# Designing an antibody Fv against a Rhodospirillales toxin

The target is a toxin from Rhodospirillales, possibly a single domain of it: MCKRLRVSAPAKADLAHIGDHTRRVWGAAQKHKYLGLIKDKFNALRRMPGLGASRNDIAAGLRALMAERHIIFYRETQTELEIVRVLHGNMDVEALREGVLSVEL

The starting Fv, with heavy (HC) and light (LC) chains each numbered sequentially: VH: QVQLVESGGGVVQPGRSLRLSCAASGFVFKIYGMHWVRQAPGKGLEWVAIISYDGSEKYYADSVKGRFTISRDNSKNTLHLQMNSLRAEDTAIYYCARAAFGFPPPSYFFGMHVWGQGTTVTVSS VL: QSVLTQPPSVSEAPRQRVTISCSGSSSNIGGNDVNWYQQFPGKAPKLLIYYNEFRRSGVSDRFSGSKSGTSASLAISGLQSEDEAYYYCAAWDDSLDAVVFGGGTKLTVL

Backbone model:
Amino acid sequence: MCKRLRVSAPAKADLAHIGDHTRRVWGAAQKHKYLGLIKDKFNALRRMPGLGASRNDIAAGLRALMAERHIIFYRETQTELEIVRVLHGNMDVEALREGVLSVEL
Amino acid sequence: QVQLVESGGGVVQPGRSLRLSCAASGFVFKIYGMHWVRQAPGKGLEWVAIISYDGSEKYYADSVKGRFTISRDNSKNTLHLQMNSLRAEDTAIYYCARAAFGFPPPSYFFGMHVWGQGTTVTVSS
Amino acid sequence: QSVLTQPPSVSEAPRQRVTISCSGSSSNIGGNDVNWYQQFPGKAPKLLIYYNEFRRSGVSDRFSGSKSGTSASLAISGLQSEDEAYYYCAAWDDSLDAVVFGGGTKLTVL
């Protein structure tokens, strides 16, 4: 039983930026492959929302899963799996925390 | 407390320069895109410039290109606007404003969530 | 002359509904999201609506936004005297590589 996937507006922008950067540095084939790997993680999270570590320290109900060089921040609701942000894992902790919290507008 | 405070406004003659500053506090400045927006007396809002969170991308309104330079110092949590060759039509209140979300490139514009109180620039003979 | 077109003013009686239009083109509203600002005299603008239809936290559900094609709309229901302000739409413009504002609409509650 899979919950419906919802990608937030900021997370869509994150994915677009990742794709543009990967294409510029590594070419179109690598862009397709890398975004495919991230999408595979989204599908895994729909089936098993508990895969990522709890990040209740950042926000209630928040979880995080590593996907290659990025961190998928997500949250489960009764009906949906929400992708909150997809941020580079090399960012410092303060930047990651604030980037996630800014979605709470 | 999340806050933006502009300074550096004043009265100057046409052709002169001014440098505006915007001090940020209460949030992690280095992850947000920053804007300058101006409003001439009795007129609407006019967007002036944006700088990306890391300073790598800068965009300007056509009315100020070549005369104004946006910059930021992430170590000091400050945003700046260098205004050269000032004209009477540059007379306005100048606001600094923070992008709504951290990190998105300028073209993923989600609005300006935090605004300062503004600083007044008057260009007159 | 603003890139986005708004009516200069609108007015309506208390407790009624008003709609403020914002007309653009394929290079701005047609391909990019719209946000709306409220500005009282002497004050900085305040973000009301982002991503076409989402209300900023703390904004009354009497405010709603929508977008269709190259046009956007801000609707305000249950009008109150404190809604008297200027309202601006804004979007990114892909041709100009710039944020563009509407000219602003003065709302009067009769």

All structures here, and all verdicts on whether a change helps binding, are computed rather than measured.

## CDR-H1 and CDR-H3 along the target's helices

The first candidate is HC V28Y/F101T/F103L. In CDR-H1, Val28 rests on target Glu94 and Glu98. In CDR-H3, Phe101 contacts target Pro10, Ser102, Val103 and Leu105, while Phe103 covers target Leu87, Met91 and Gly99. Relative to the running best, still the starting design, predicted binding deteriorates. No reliable pose emerges, so the loss cannot be assigned, although shrinking both phenylalanines plausibly costs nonpolar packing.

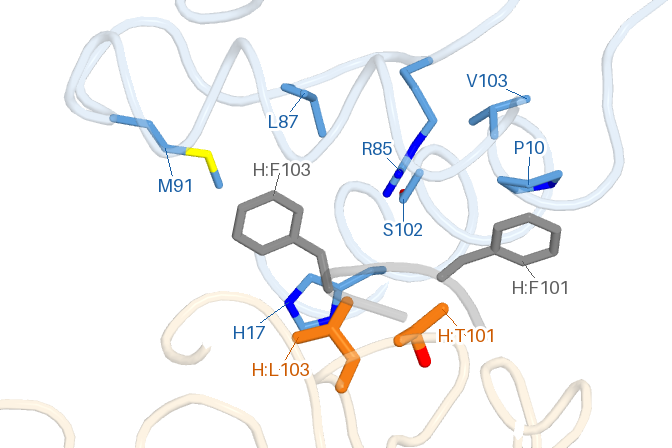
HC F103L and F101T, laid onto the earlier pose near target Pro10, Leu87, Met91 and Val103, with old side chains gray, new ones orange and target residues blue. These views use one predicted model apiece and draw its polar contacts as dashes; a bond that most other predictions lack is treated as absent in the text.

Next comes HC Y32S/Y108L. Tyr32 hydrogen-bonds to target Glu98 and lies against it and Ser102; Tyr108 contacts target Ala13 and Ala16. On this prediction, the pair would make binding weaker. The pose is uncertain, but serine is probably too short to reach as tyrosine does.

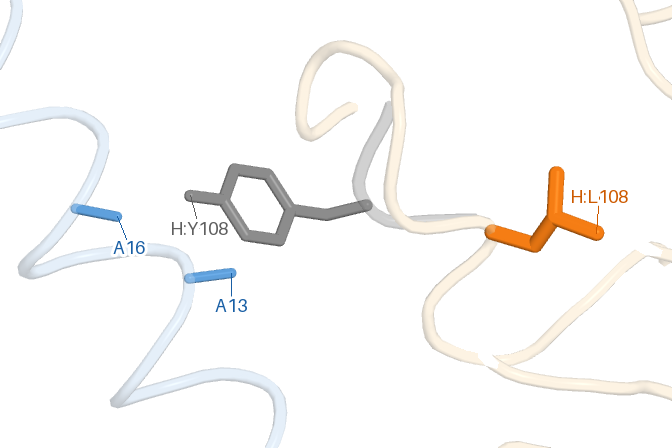
HC Y108L, laid onto the earlier pose beside target Ala13 and Ala16.

HC Y32T/A100N/F101S replaces Tyr32 and Phe101 again, along with Ala100, which grazes target Ser102 and Leu105. Here, modelled binding gets worse, without a dependable pose. Small polar side chains may cover this partly nonpolar surface poorly.

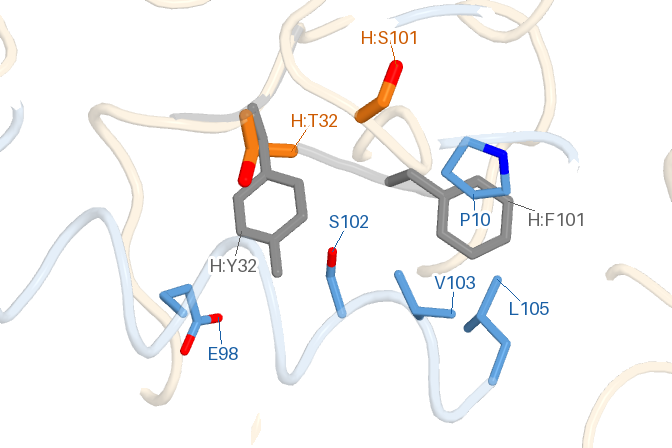
HC F101S and Y32T, laid onto the earlier pose near target Pro10, Glu98, Ser102, Val103 and Leu105.

HC V28L/F103I with LC Y50F alters Val28 by the target's glutamates, Phe103 over target Leu87 and Met91, and a framework tyrosine touching target Leu105. This variant is predicted to bind worse. Its contacts cannot be trusted, but the result suggests that keeping side chains hydrophobic is not enough.

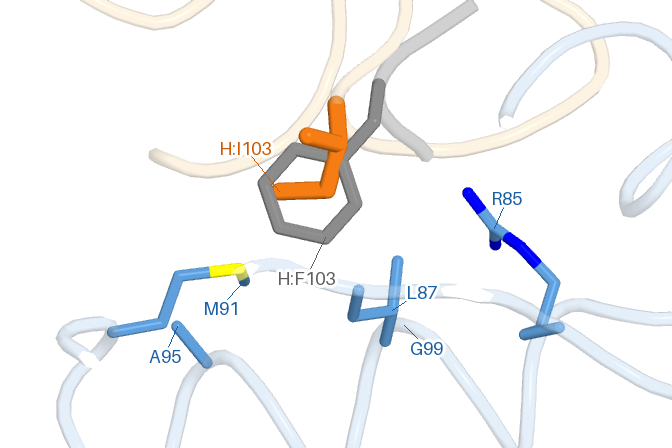
HC F103I with target Arg85, Leu87, Met91, Ala95 and Gly99.

HC Y32R/P104K with LC Y51H changes the partner of target Glu98, a proline on target Ala13 and a CDR-L2 tyrosine on target Ala9. According to the prediction, it binds worse than the running best. Arginine might pair with Glu98, but no credible pose shows this. The starting design stays.

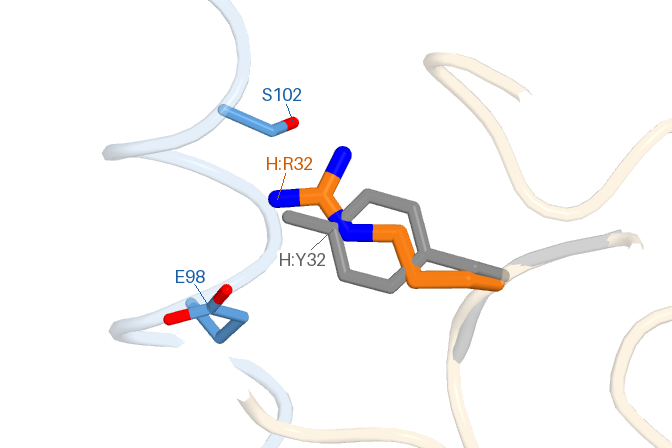
HC Y32R, laid onto the earlier pose beside target Glu98 and Ser102.

## The region around target Asp92 and Ala95

HC K30R changes a CDR-H1 lysine that forms a salt bridge with Asp92, in a target loop. It appears highly beneficial to predicted binding. Arg30 keeps that bridge and adds another to target Glu94, probably because its broad guanidinium group can engage both carboxylates. The change is carried forward.

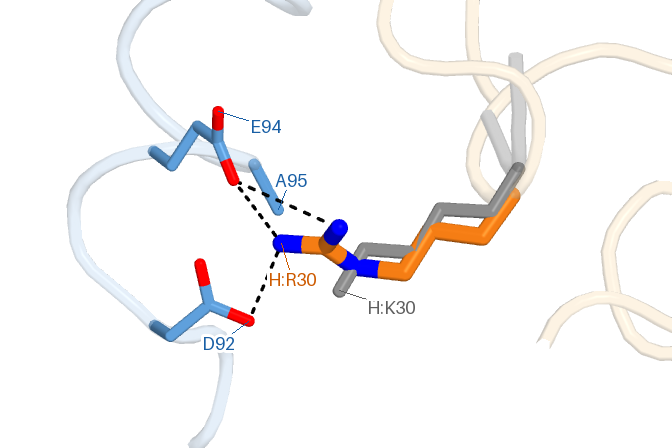
HC K30R with target Asp92, Glu94 and Ala95.

The next candidate is HC I31V/P104L/S107P. Ile31 sits on target Ala95 and Glu98, Pro104 now only brushes target Arg85, and Ser107 has no stable target contact. Relative to the running best, computed binding improves greatly. Val31 retains both contacts, Leu104 reaches target Pro10, Ala13 and Asp14, and Pro107 stays off the target. Leucine's added packing is a plausible cause, and proline may stiffen the loop, but neither is tested alone. All three changes are kept.

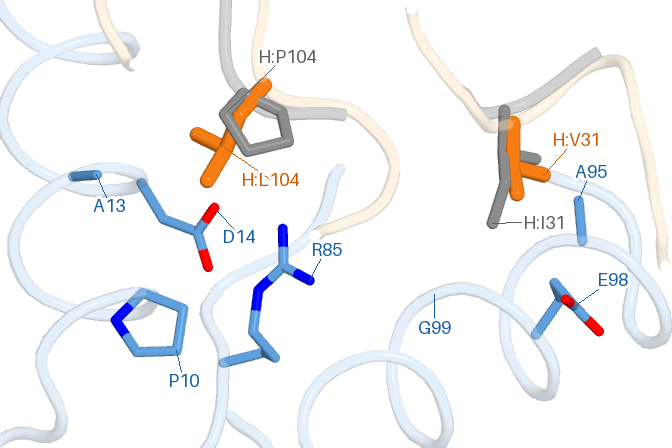
HC I31V and P104L with target Pro10, Ala13, Asp14, Ala95 and Glu98.

HC V31F/Y53I replaces the new valine on target Ala95 and Glu98, plus a CDR-H2 tyrosine that skims target Met91. On this prediction, binding would be much weaker. Phe31 contacts target Ala95 and Val100 but leaves Glu98, and Ile53 makes no lasting contact. HC Gly102 also loses its backbone hydrogen bond to target Ser102. The ring may be too bulky for a site that accommodates valine or isoleucine.

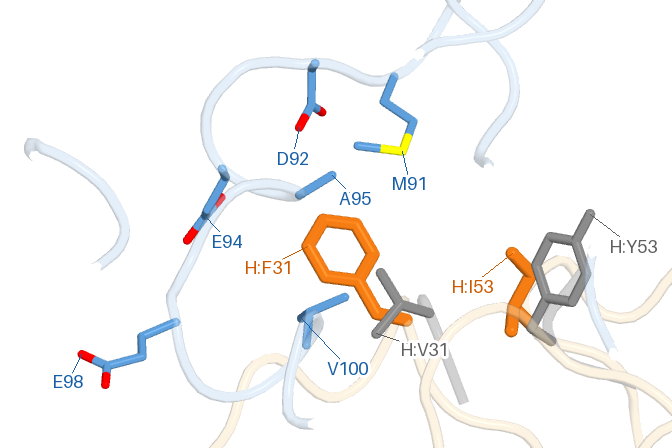
HC V31F and Y53I with target Met91, Ala95, Glu98 and Val100.

## The patch at target Leu87 and the neighbouring helix

In HC A100P/F103G, the outgoing alanine lightly touches target Ser102 and Leu105, and the phenylalanine covers target Leu87, Met91, Ala95 and Gly99. Predicted binding gets far worse. Neither new residue holds a contact, and the pose shifts. HC Phe101 leaves target Pro10 and Ser102 for Leu87, Met91 and Gly99, while HC Tyr32 also loses target Ser102. One ring moving into the other's place suggests that this patch favors a large hydrophobic occupant.

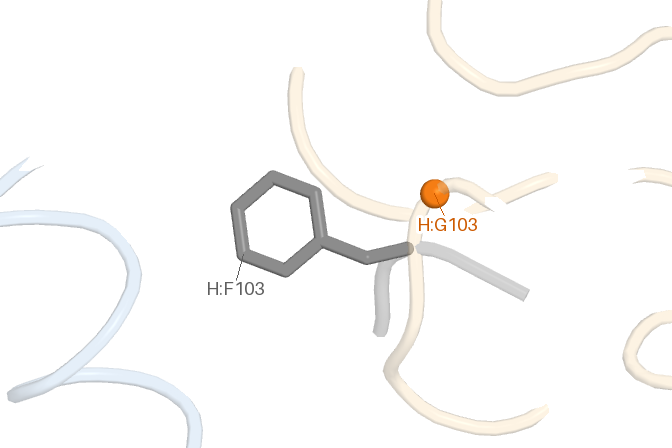
HC F103G, with the old binder laid onto the new pose and no target residue close enough to draw.

HC V28A trims the valine lying on target Glu94 and Glu98. This variant is expected to bind far worse. Ala28 touches only Glu98, and the hydrogen bond from HC Gly102 to target Ser102 disappears. Glutamates have nonpolar stems, and valine's methyl groups probably pack against them in a way that helps seat the binder.

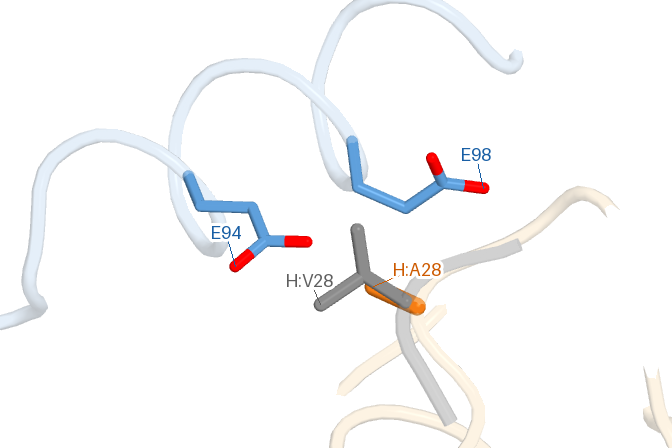
HC V28A with target Glu94 and Glu98.

HC F27H changes the adjacent phenylalanine, which has only a glancing contact with target Glu98. According to the prediction, it binds about as well as the running best. His27 is just as peripheral, which likely explains the tolerance. The change is not kept.

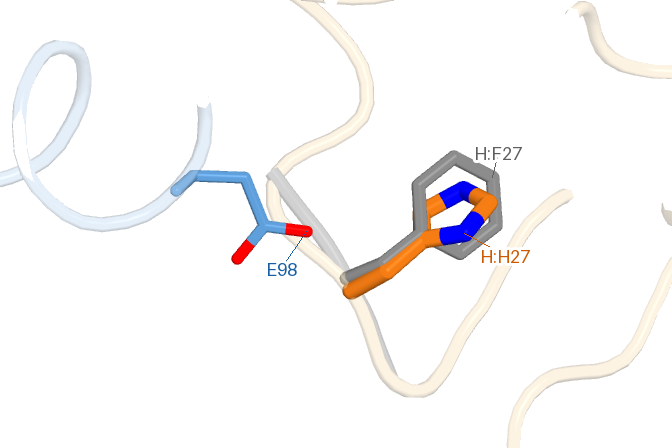
HC F27H beside target Glu98.

## Target Asp20, Leu105 and their surroundings

HC F27H/Y108F/H113M repeats that change with two in CDR-H3. Tyr108 now lies along target Ala13, Ala16 and His17, hydrogen-bonding to Asp20 and the Ala16 backbone; His113 rests on target Leu105. The combination appears strongly detrimental to modelled binding. Phe108 retains Ala16 and His17 but lacks the hydroxyl for either hydrogen bond, and Met113 makes no steady contact. HC Phe101 and LC Tyr50 lose target Leu105, and HC Gly102 loses its bond to target Ser102. Since F27H alone is neutral, the cause probably lies with one or both of the other changes.

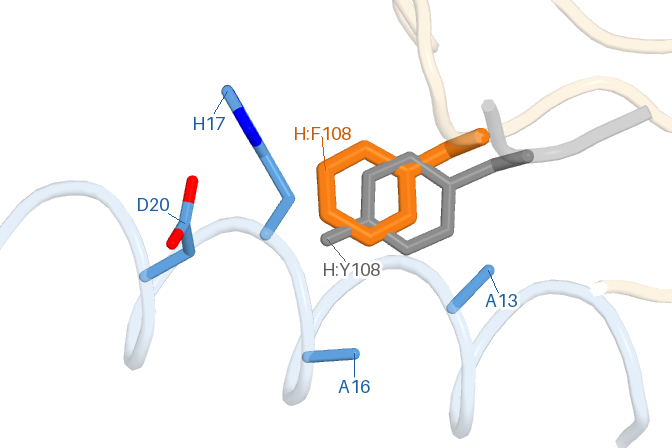
HC Y108F with target Ala13, Ala16, His17 and Asp20.

Now consider HC F101L with LC S57V. Phe101 contacts target Pro10, Ser102, Val103 and Leu105, while CDR-L2 Ser57 just reaches target Glu104 and Leu105. Relative to the running best, predicted binding improves. Leu101 keeps all those partners except Leu105, which Val57 now packs against and engages in a backbone-to-backbone hydrogen bond. HC Leu104 exchanges target Pro10 and Asp14 for His17. The firmer hold on the target's last residue may explain the gain, though the changes are not separated. Both are carried forward.

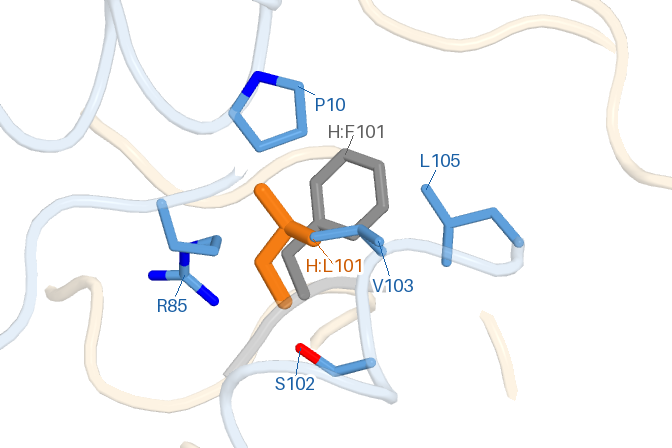
HC F101L with target Pro10, Arg85, Ser102, Val103 and Leu105.

HC F110L with LC Y50F changes a CDR-H3 ring on target Ala9, Pro10 and Ala13, and the tyrosine on target Leu105. On this prediction, the pair would make binding weaker. Phe50 still meets Leu105, but Leu110 has no stable contact. Leucine probably cannot span these small helix residues, although a cost from the missing LC hydroxyl remains possible.

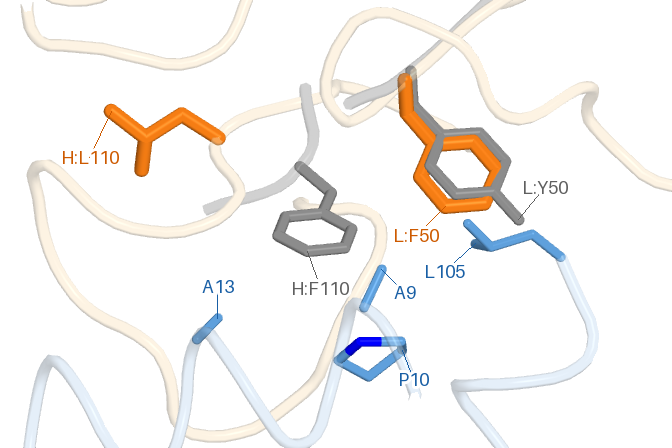
HC F110L and LC Y50F with target Ala9, Pro10, Ala13 and Leu105.

HC V28E/A100Y/F103G replaces the valine on target Glu94 and Glu98, an alanine now against target Leu105, and the ring over target Leu87, Met91, Ala95 and Gly99. Computed binding gets much worse, and the pose moves. Glu28 touches only target Glu98, while Tyr100 and Gly103 merely brush target Ser102 and His17, respectively. HC Arg30 loses its bridge to target Glu94, HC Leu101 loses target Val103, and HC Gly102 loses its bond to target Ser102. Repulsion between glutamates and the vacated hydrophobic patch may both contribute.

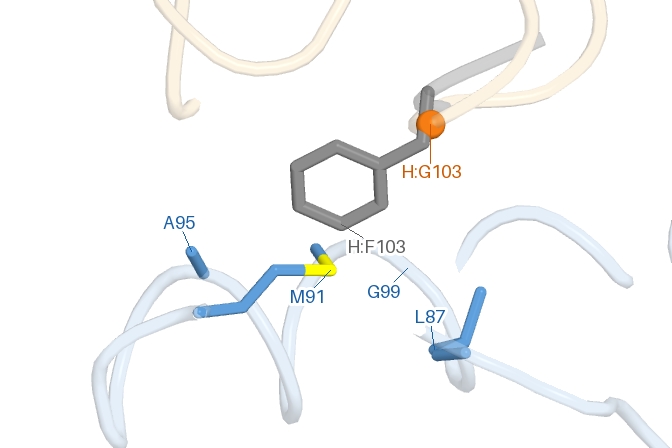
HC F103G with target Leu87, Met91, Ala95 and Gly99.

## The whole interface

The best design carries HC K30R/I31V/F101L/P104L/S107P and LC S57V. It has a confidently modelled interface and is predicted to bind far better than the start.

Its sequence is: VH: QVQLVESGGGVVQPGRSLRLSCAASGFVFRVYGMHWVRQAPGKGLEWVAIISYDGSEKYYADSVKGRFTISRDNSKNTLHLQMNSLRAEDTAIYYCARAALGFLPPPYFFGMHVWGQGTTVTVSS VL: QSVLTQPPSVSEAPRQRVTISCSGSSSNIGGNDVNWYQQFPGKAPKLLIYYNEFRRVGVSDRFSGSKSGTSASLAISGLQSEDEAYYYCAAWDDSLDAVVFGGGTKLTVL

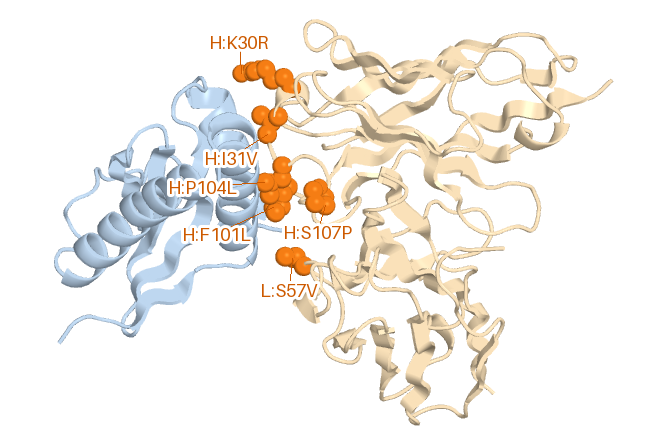
The final complex, with the target pale blue, the binder pale orange and side chains that differ from the start as orange spheres.

Around target Asp92, Glu94 and Glu98, the predictions favor arginine at HC 30, valine at HC 28, a compact branched residue at HC 31 and tyrosine at HC 32. Single changes establish the preference only at positions 28 and 30.

In CDR-H3, they favor HC Phe103 over target Leu87 and Met91, beside HC Gly102, whose backbone bonds to target Arg85 and Ser102. Leucine suits HC 101 and 104, while HC Phe110 and Tyr108 cover the target helix from Ala9 to Asp20, the tyrosine supplying a hydrogen bond. Target Leu105 is best surrounded by HC Ala100 and His113 and LC Tyr50 and Val57.

The predictions argue against alanine at HC 28. More tentatively, because these changes come in combinations, they disfavor an acid there, a bulky ring at HC 31, small polar residues at HC 101, losing the hydroxyl at HC 108, and removing the rings at HC 32, 103 or 110.